# Exploring substitutions in an antibody Fv against a bacterial response regulator

## The starting design

The starting design was an antibody Fv lying across strands and flanking helices of a bacterial response regulator transcription factor. All structures and binding outcomes here were predicted by computer from modelled interfaces, not measured.

Target sequence: MTSIRTLLVDVSPDFLEAATRFLSSDPHIEIIGSTLTGENALQLASALKPDLVLMDLAMPGMSGLEAARQIKTLSTSIRVILLTLYDNPEYRAASQAVKADGFVSKSEFGVALLPLIHAMFQVETVEAS

Starting Fv, numbered sequentially along each chain: VH: QVQLQQSGAELVKPGASVKLSCKASGYDFTRYYIYWVKQRPGQGLEWIGEIDPEDGEKNFNEKFKSKATLTVDKSSSTAYMQLSSLTSEDSAVYYCTRISIRDYWGQGTLVTVSA VL: DIQMTQSPASLSVSVGETVTITCRASENIYDGLAWYQQKQGKSPQLLVYAASMLADGVPSRFSGSGSGTQYSLKINSLQSEDFGSYYCQHFSEGGLTFGGGTKLEIK

Modelled complex:
Amino acid sequence: MTSIRTLLVDVSPDFLEAATRFLSSDPHIEIIGSTLTGENALQLASALKPDLVLMDLAMPGMSGLEAARQIKTLSTSIRVILLTLYDNPEYRAASQAVKADGFVSKSEFGVALLPLIHAMFQVETVEAS
Amino acid sequence: QVQLQQSGAELVKPGASVKLSCKASGYDFTRYYIYWVKQRPGQGLEWIGEIDPEDGEKNFNEKFKSKATLTVDKSSSTAYMQLSSLTSEDSAVYYCTRISIRDYWGQGTLVTVSA
Amino acid sequence: DIQMTQSPASLSVSVGETVTITCRASENIYDGLAWYQQKQGKSPQLLVYAASMLADGVPSRFSGSGSGTQYSLKINSLQSEDFGSYYCQHFSEGGLTFGGGTKLEIK
């Protein structure tokens, strides 16, 4: 059984804690790393071989957009979902320009994120027959 | 349960080689790097290198590049480290580890190099 | 390459005391610092990652802090099971780096 090995990146330690609890309830997801900065996210992406990076878009220093761009340059197989408090056309266009694999509003985190991840990694549900 | 089980202690002569093993269980062996770490008696931890079990890609601390050889056997989920041209400086405990926010370490293998 | 300097190298303390161990990086490591505990005769175990996040099961008397080049591990109300060695660690482009370690001994 193959889990989706996931790296979390957000400036808020409280958000990282809450997101870890939420995502750890899903049997397909394993949190393998967590960090507060885009700069360290690049180091961990190289060191830990994640399948998925969940990246806060607006961070001081290296932005989530720049971090996503560099991670996709490092490996096209690492999937990057950008997270934001505000969903607007400018952020969506920028996420596509850096070739992010997804974009989710933090206000919709609890309902939108898991379905997107499951579709992205083609997680199958076995039907009772 | 994730487990890294290392081979038993080795007593070897200077100039010889030794091959240490690290058998993984409880997870998909090919999905995580295996790191190797040296610890001399009473000393700190020193990174030797790591190997990607999927394709055999390696990265080494420059200090160990000519000393250590890293390999894997996917079918047995086992990583190996061979240490060559042993000297007393190589007497240490050697750990294998899978590093993440849930870290897993082997129990360590003591290598003693004695004339 | 990044160098990690821990201090002190050793410390003799009593149960119940508060201890602070420091780790200095040769350049900004952007919260990319972990702390490991190694009890006598055992393998290391992760205590703290991302400078301040506690690993699963780690007691709240442990706390990590710092930014830039300066980081600290604090142990409040030290317990008998806390004696051993402590190492900071960072991943960099050049690989994995450990600090030199701090040995915590009973007084």
């Amino acid at each position: 059984m193959t889990s989706i090995r996931t790296l979390l990146v957000d400036v808020s330690p409280d958000f990282l804690e809450a997101a870890t609890r939420f995502l750890s309830s899903d049997p397909h997801i394993e949190i393998i790393g967590s960090t507060l900065t885009g700069e360290n996210a690049l180091q961990l992406a190289s060191a830990l071989k994640p399948d998925l990076v969940l990246m806060d878009l607006a961070m001081p220093g290296m932005s989530g957009l720049e971090a996503a761009r560099q991670i996709k340059t490092l490996s096209t197989s690492i999937r990057v979902i950008l997270l934001t408090l505000y969903d607007n056309p400018e952020y969506r266009a920028a996420s596509q320009a850096v070739k992010a694999d997804g974009f989710v509003s933090k206000s919709e985190f609890g309902v939108a994120l898991l379905p997107l991840i499951h579709a992205m990694f083609q997680v199958e549900t076995v039907e009772a027959s | 349960q994730v487990q890294l089980q290392q081979s038993g202690a080795e007593l070897v002569k200077p100039g010889a080689s030794v091959k240490l093993s690290c058998k993984a269980s409880g997870y998909d062996f090919t999905r995580y790097y295996i790191y190797w770490v040296k610890q001399r008696p009473g000393q700190g931890l020193e990174w030797i290198g790591e190997i990607d079990p999927e394709d055999g890609e390696k990265n080494f601390n420059e200090k160990f590049k000519s000393k250590a050889t890293l390999t894997v056997d996917k079918s047995s989920s086992t990583a190996y480290m061979q240490l060559s041209s042993l000297t007393s400086e190589d007497s240490a405990v050697y750990y294998c580890t899978r590093i993440s926010i849930r870290d897993y370490w082997g129990q360590g293998t003591l290598v003693t190099v004695s004339a | 390459d990044i160098q990690m300097t821990q201090s002190p190298a050793s410390l003799s303390v009593s149960v119940g005391e508060t201890v602070t161990i420091t780790c200095r990086a040769s350049e900004n490591i952007y919260d990319g610092l972990a702390w490991y505990q190694q009890k006598q005769g055992k393998s290391p175990q992760l205590l703290v990652y991302a400078a301040s996040m506690l690993a699963d099961g780690v007691p709240s008397r442990f706390s990590g802090s710092g930014s830039g080049t300066q980081y600290s591990l604090k142990i409040n109300s030290l317990q008998s099971e806390d004696f051993g060695s402590y190492y900071c660690q960072h991943f960099s482009e050049g690989g994995l780096t450990f600090g030199g370690g701090t040995k915590l001994e009973i007084k």

In VH, CDR-H1 met target Arg5, Glu30 and Asp51, CDR-H2 reached Lys49, and CDR-H3 lay against the strand around Ile32. In VL, CDR-L1 covered target Thr37 and Glu39, while CDR-L3 faced the helix spanning Gln43 to Leu48. This design was the first lead.

## VH I99A + VL Y49P

VH Ile99 in CDR-H3 grazed target Leu48, and the framework residue VL Tyr49 rested on target Ser34. The prediction for replacing both was a severe impairment.

The variant could not be placed reliably, and the starting design was kept. Proline may have distorted the framework, or alanine may have left CDR-H3 poorly supported.

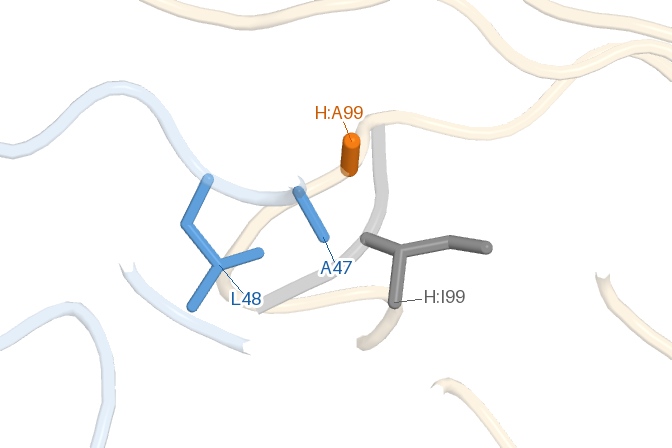
VH I99A is overlaid on the earlier pose near target Ala47 and Leu48, with the old side chain gray, the new one orange and target residues blue. The close-ups each come from a single predicted structure, whose polar contacts are dashed; the discussion ignores those that don't recur across predictions.

## VL F91Q + VL E93Y

In CDR-L3, Phe91 lay against target Leu44, Ala47 and Leu48, while the Glu93 backbone hydrogen-bonded to target Gln43. With these substitutions, the Fv was predicted to bind more avidly, and it became the current lead.

VL Gln91 touched only target Ala47, and VL Tyr93 settled on Ser46. Elsewhere, VH Glu57 gained a salt bridge to target Lys49, VL Asp31 reached Thr37, and VL Met53 reached Glu17. Hydrogen bonds from VH Tyr35 and VL Tyr30 were lost. The benefit may have come from this wider readjustment, and neither substitution could be credited alone.

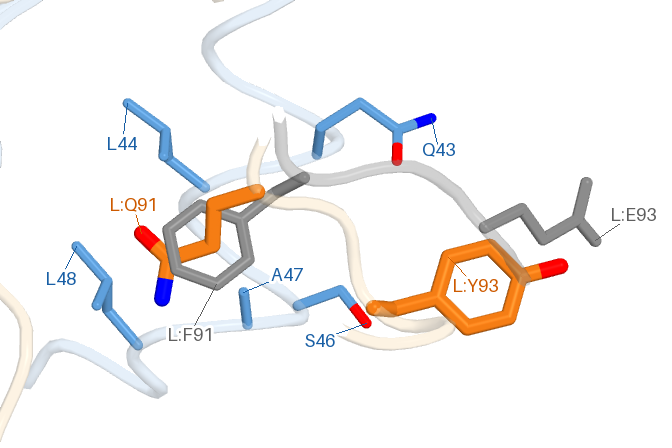
VL F91Q + VL E93Y are shown beside target Gln43, Leu44, Ser46, Ala47 and Leu48.

## VH D52V + VL Y30A

VH Asp52 in CDR-H2 formed a salt bridge with target Lys49, and VL Tyr30 in CDR-L1 covered target Thr37 and Glu39. Built from the current lead, this variant was modelled as a much weaker binder and was dropped.

No dependable binding arrangement emerged. Losing the charge pair, the aromatic surface or both could explain that.

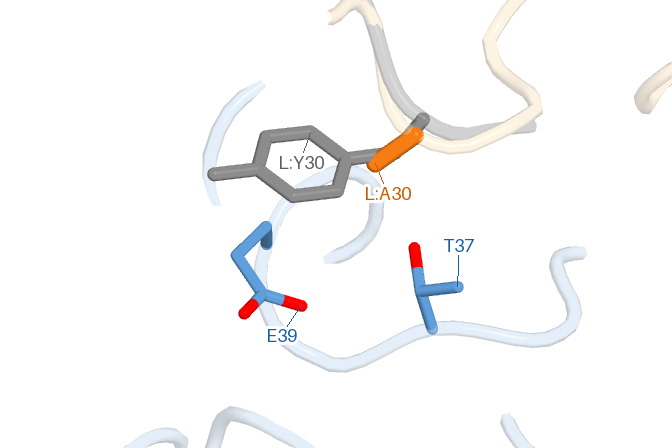
VL Y30A is overlaid on the earlier pose beside target Thr37 and Glu39.

## VH Y33T

VH Tyr33 in CDR-H1 touched target Ala47 and Lys49 and hydrogen-bonded to the lysine. Tighter binding was computed for Y33T, which joined the current lead.

VH Thr33 made no lasting target contact, and VL Met53 lost touch with target Glu17, so the contacts did not explain the gain. Possibly the smaller side chain eased crowding around target Lys49.

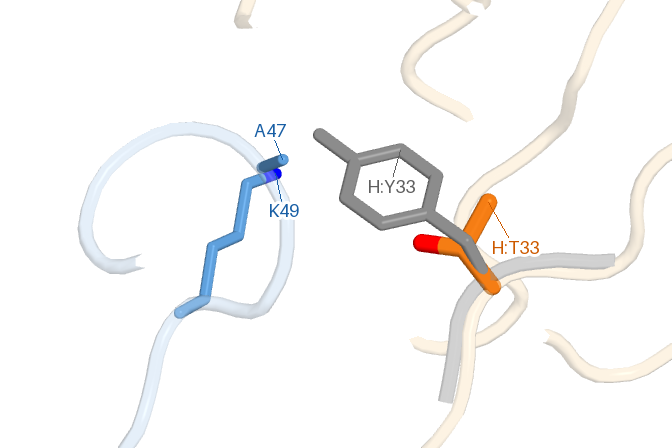
VH Y33T is shown with target Ala47 and Lys49.

## VL Y30V + VL M53Q

VL Tyr30 rested on target Thr37 and Glu39, and VL Met53 in CDR-L2 on target Pro13 and Leu16. When both were replaced, predicted binding fell sharply, leaving the current lead unchanged.

The Fv found no convincing position. Valine probably lacked the reach of the ring, and polar glutamine may have suited the nonpolar patch less than methionine did.

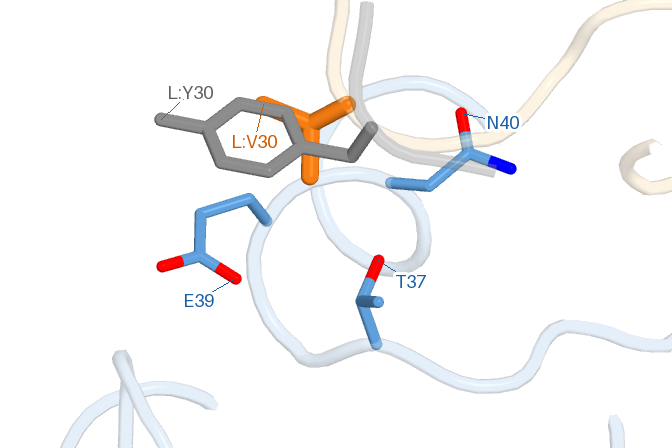
VL Y30V is overlaid on the earlier pose near target Thr37, Glu39 and Asn40.

## VH I101L + VL I29L

VH Ile101 in CDR-H3 contacted target Ile31, Ile32 and Gly33, with a backbone-to-backbone hydrogen bond to Ile32. VL Ile29 in CDR-L1 had no persistent target contact. For predicted binding, the pair was beneficial, and both entered the current lead.

VH Leu101 kept the hydrogen bond and both target isoleucines while exchanging Gly33 for Ser34. VL Leu29 still did not engage the target. Leucine's different branching may have fitted the strand better, although an indirect effect through CDR-L1 was also possible.

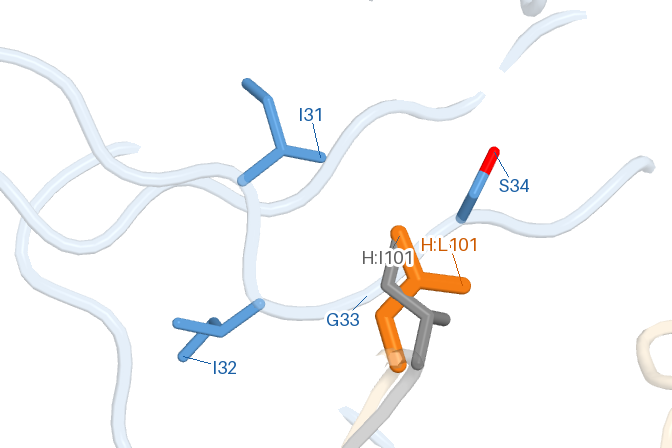
VH I101L is shown against target Ile31, Ile32, Gly33 and Ser34.

## VH R31S + VH Y32D

In CDR-H1, Arg31 formed a salt bridge with target Asp51. It also lay against target Arg5, despite their like charges, and hydrogen-bonded to it through its own backbone. VH Tyr32 touched target Arg5 and Ile32 and hydrogen-bonded to Glu30. The computed verdict was a large impairment, and the variant was set aside.

The Fv adopted a different pose, with both new residues hydrogen-bonding to target Gln70. The original pair had probably helped fix its orientation.

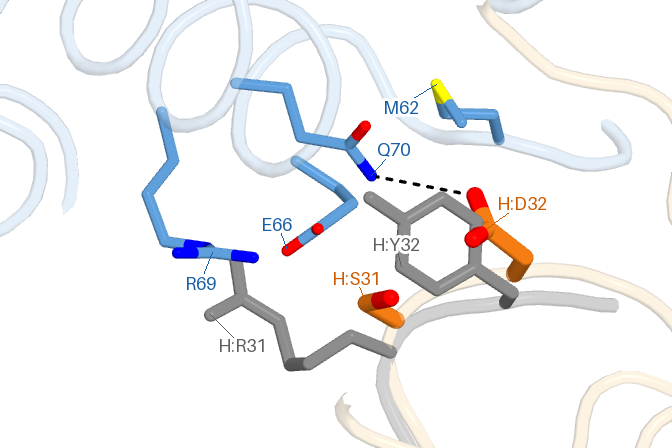
VH R31S + VH Y32D are shown near target Met62, Glu66, Arg69 and Gln70, with the previous binder overlaid on the new pose.

## VH R31T + VL S92D

VH Arg31 engaged target Arg5 and Asp51, whereas VL Ser92 in CDR-L3 only brushed target Gln43 and Ala47. With this pair, the Fv was expected to bind far less avidly, so the current lead stood.

The pose changed again, leaving VH Thr31 loosely beside target Glu66 and Arg69, and VL Asp92 skimming Leu36 and Thr37. Loss of the arginine was a plausible cause, though the added VL charge may have contributed.

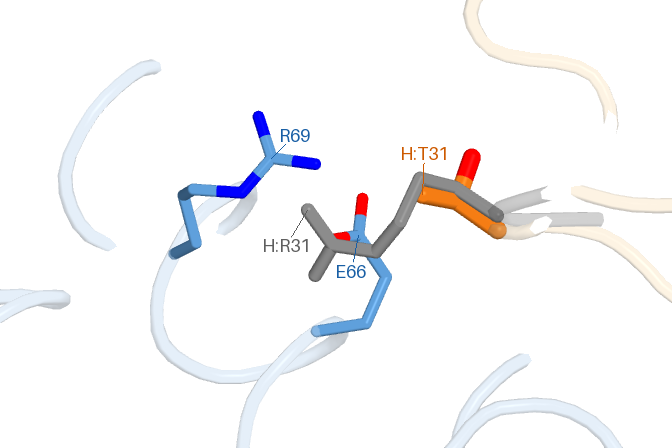
VH R31T is shown near target Glu66 and Arg69, with the previous binder overlaid on the new pose.

## VL Q91Y + VL Y93E

VL Gln91 touched target Ala47, while VL Tyr93 lay on target Ser46 and hydrogen-bonded through its backbone to Gln43. Compared with the current lead, this variant was the weaker predicted binder and was not kept.

VL Tyr91 added contact with target Leu44, but VL Glu93 hardly reached Gln43 and Ser46. The combination resembled the starting CDR-L3, again suggesting that an aromatic at 91 with glutamate at 93 suited this helix less well.

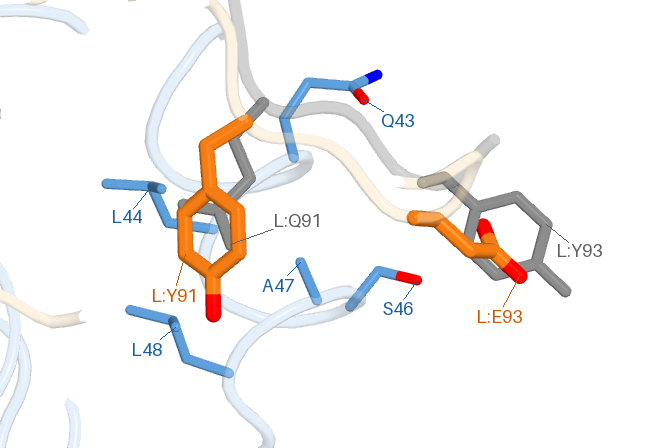
VL Q91Y + VL Y93E are shown beside target Gln43, Leu44, Ser46, Ala47 and Leu48.

## VH L101W

VH Leu101 sat against target Ile31, Ile32 and Ser34. Weaker binding was computed for L101W, so leucine stayed.

Tryptophan preserved the backbone hydrogen bond to target Ile32 and reached Thr20 and Gly33, but lost Ser34. Isoleucine had also missed Ser34, hinting that fit along the strand mattered more than bulk.

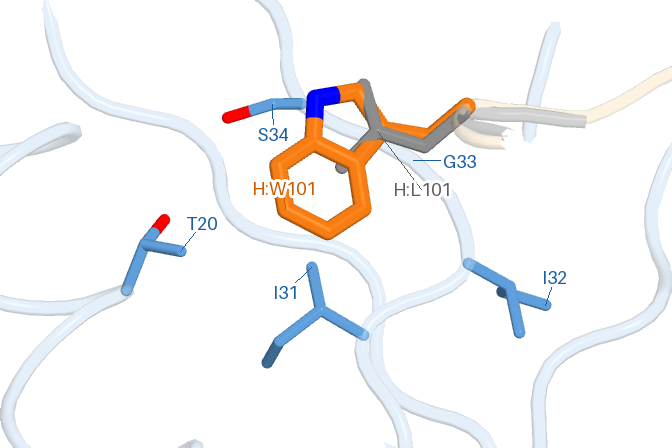
VH L101W is shown with target Thr20 and Ile31 through Ser34.

## VH R31Q

Here only VH Arg31, the partner of target Arg5 and Asp51, was replaced. Once glutamine was introduced, predicted binding dropped steeply, and the current lead was retained.

No trustworthy pose was found. This variant isolated the arginine's importance. Glutamine is polar but shorter and neutral, so the missing salt bridge to target Asp51 was a likely cause.

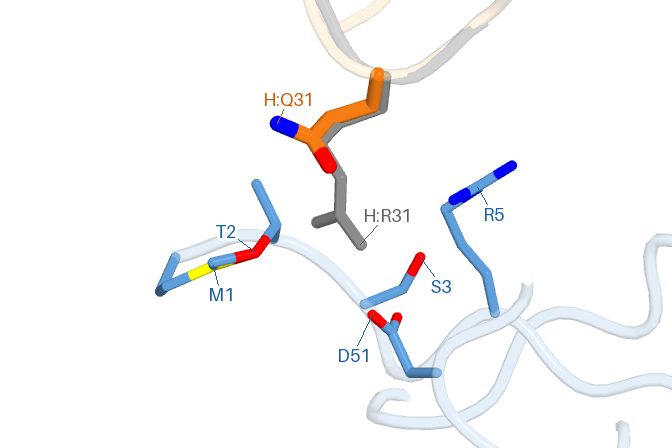
VH R31Q is overlaid on the earlier pose near target Met1, Thr2, Ser3, Arg5 and Asp51.

## VL Y30E + VL D31S

VL Tyr30 covered target Thr37 and Glu39, while VL Asp31 nestled against and hydrogen-bonded to target Thr35, Leu36 and Thr37. For modelled binding, the pair was very harmful, and it was discarded.

VL Glu30 kept the tyrosine's neighbours and added a backbone hydrogen bond to target Thr37, but brought negative charge close to Glu39. VL Ser31 merely grazed target Leu36. VL Tyr93 gained packing against target Leu42 and Gln43, while VH Leu101 lost Ser34. Repulsion and the loss of the aspartate's hydrogen bonds may both have hurt.

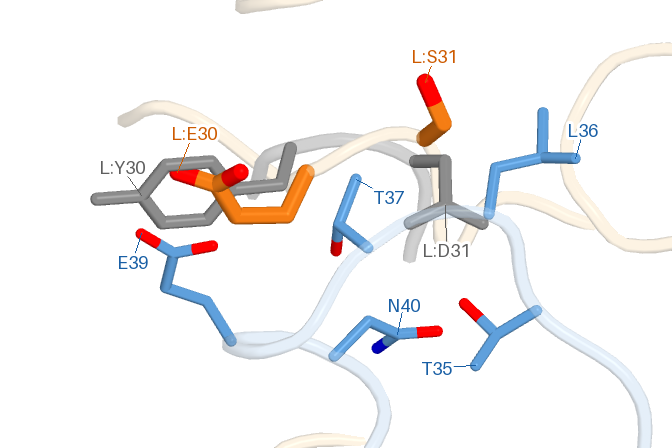
VL Y30E + VL D31S are shown with target Thr35, Leu36, Thr37, Glu39 and Asn40.

## VH R31D + VL Y30R

VH Arg31 paired with target Asp51 beside Arg5, and VL Tyr30 lay over target Thr37 and Glu39. A major impairment was predicted, and the current lead remained.

The complex could not be modelled with confidence. Although the new charges could in principle complement target Arg5 and Glu39, aspartate probably repelled Asp51, and arginine may have replaced the ring poorly.

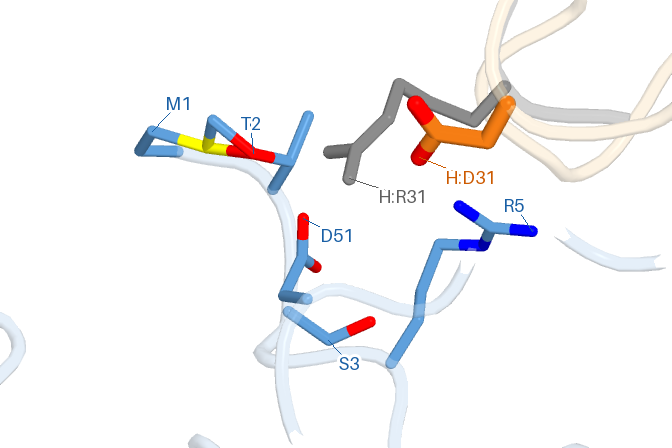
VH R31D is overlaid on the earlier pose near target Met1, Thr2, Ser3, Arg5 and Asp51.

## VH R31P + VH Y32L

Together, VH Arg31 and Tyr32 contacted target Arg5, Glu30, Ile32 and Asp51. With both replaced, the Fv was predicted to bind much less avidly, and neither substitution was adopted.

In an altered pose, the VH Pro31 backbone hydrogen-bonded to target Asn40, and VH Leu32 brushed Leu36 and Thr37. Nonpolar side chains presumably could not sustain the original polar network, and proline may have reshaped the loop.

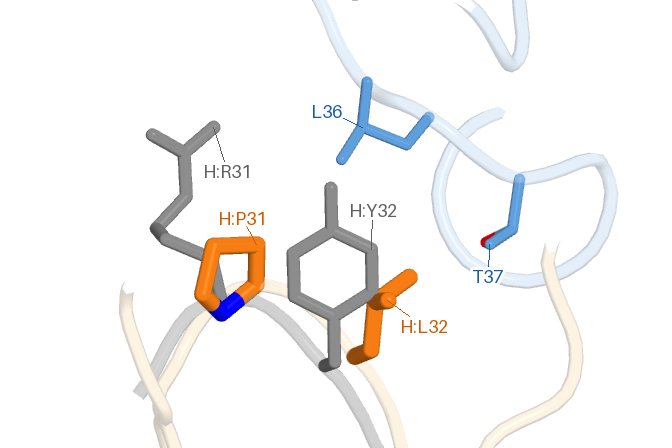
VH R31P + VH Y32L are shown near target Leu36 and Thr37, with the previous binder overlaid on the new pose.

## The final design

The best design carried VH Y33T + VH I101L + VL I29L + VL F91Q + VL E93Y. Its predicted binding was far better than that of the starting design, and its interface was modelled with confidence.

Final Fv: VH: QVQLQQSGAELVKPGASVKLSCKASGYDFTRYTIYWVKQRPGQGLEWIGEIDPEDGEKNFNEKFKSKATLTVDKSSSTAYMQLSSLTSEDSAVYYCTRISLRDYWGQGTLVTVSA VL: DIQMTQSPASLSVSVGETVTITCRASENLYDGLAWYQQKQGKSPQLLVYAASMLADGVPSRFSGSGSGTQYSLKINSLQSEDFGSYYCQHQSYGGLTFGGGTKLEIK

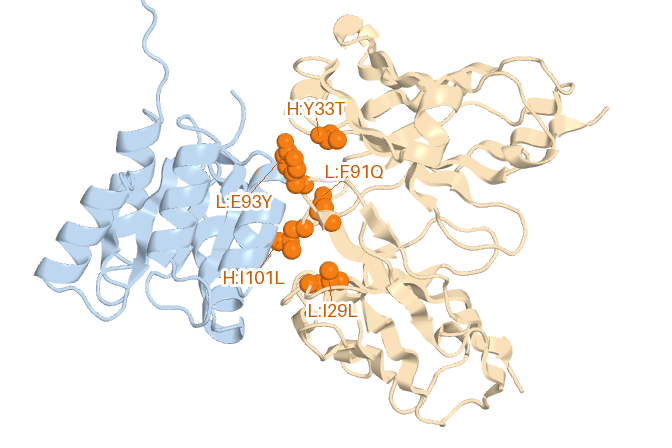
The final complex is shown with the target pale blue, the binder pale orange and the side chains that differ from the start as orange spheres.

## What this target wants from a binder

In VH, the predictions favored Arg31 reaching target Asp51, with Tyr32 beside it meeting Arg5 and Glu30. They preferred threonine to tyrosine at VH 33, and leucine at VH 101, its backbone bonded to target Ile32. Acidic VH Asp52 and Glu57 complemented target Lys49.

In VL, they favored aromatic Tyr30 and hydrogen-bonding Asp31 around target Thr37, and Gln91 together with Tyr93 along the helix. VL Tyr49 and Met53 supplied further packing, although no VL position was tested alone.

The predictions argued most consistently against replacing VH Arg31 or VL Tyr30. They also disfavored tryptophan at VH 101 and, on evidence from paired substitutions, proline at VL 49 or negative charge beside target Glu39.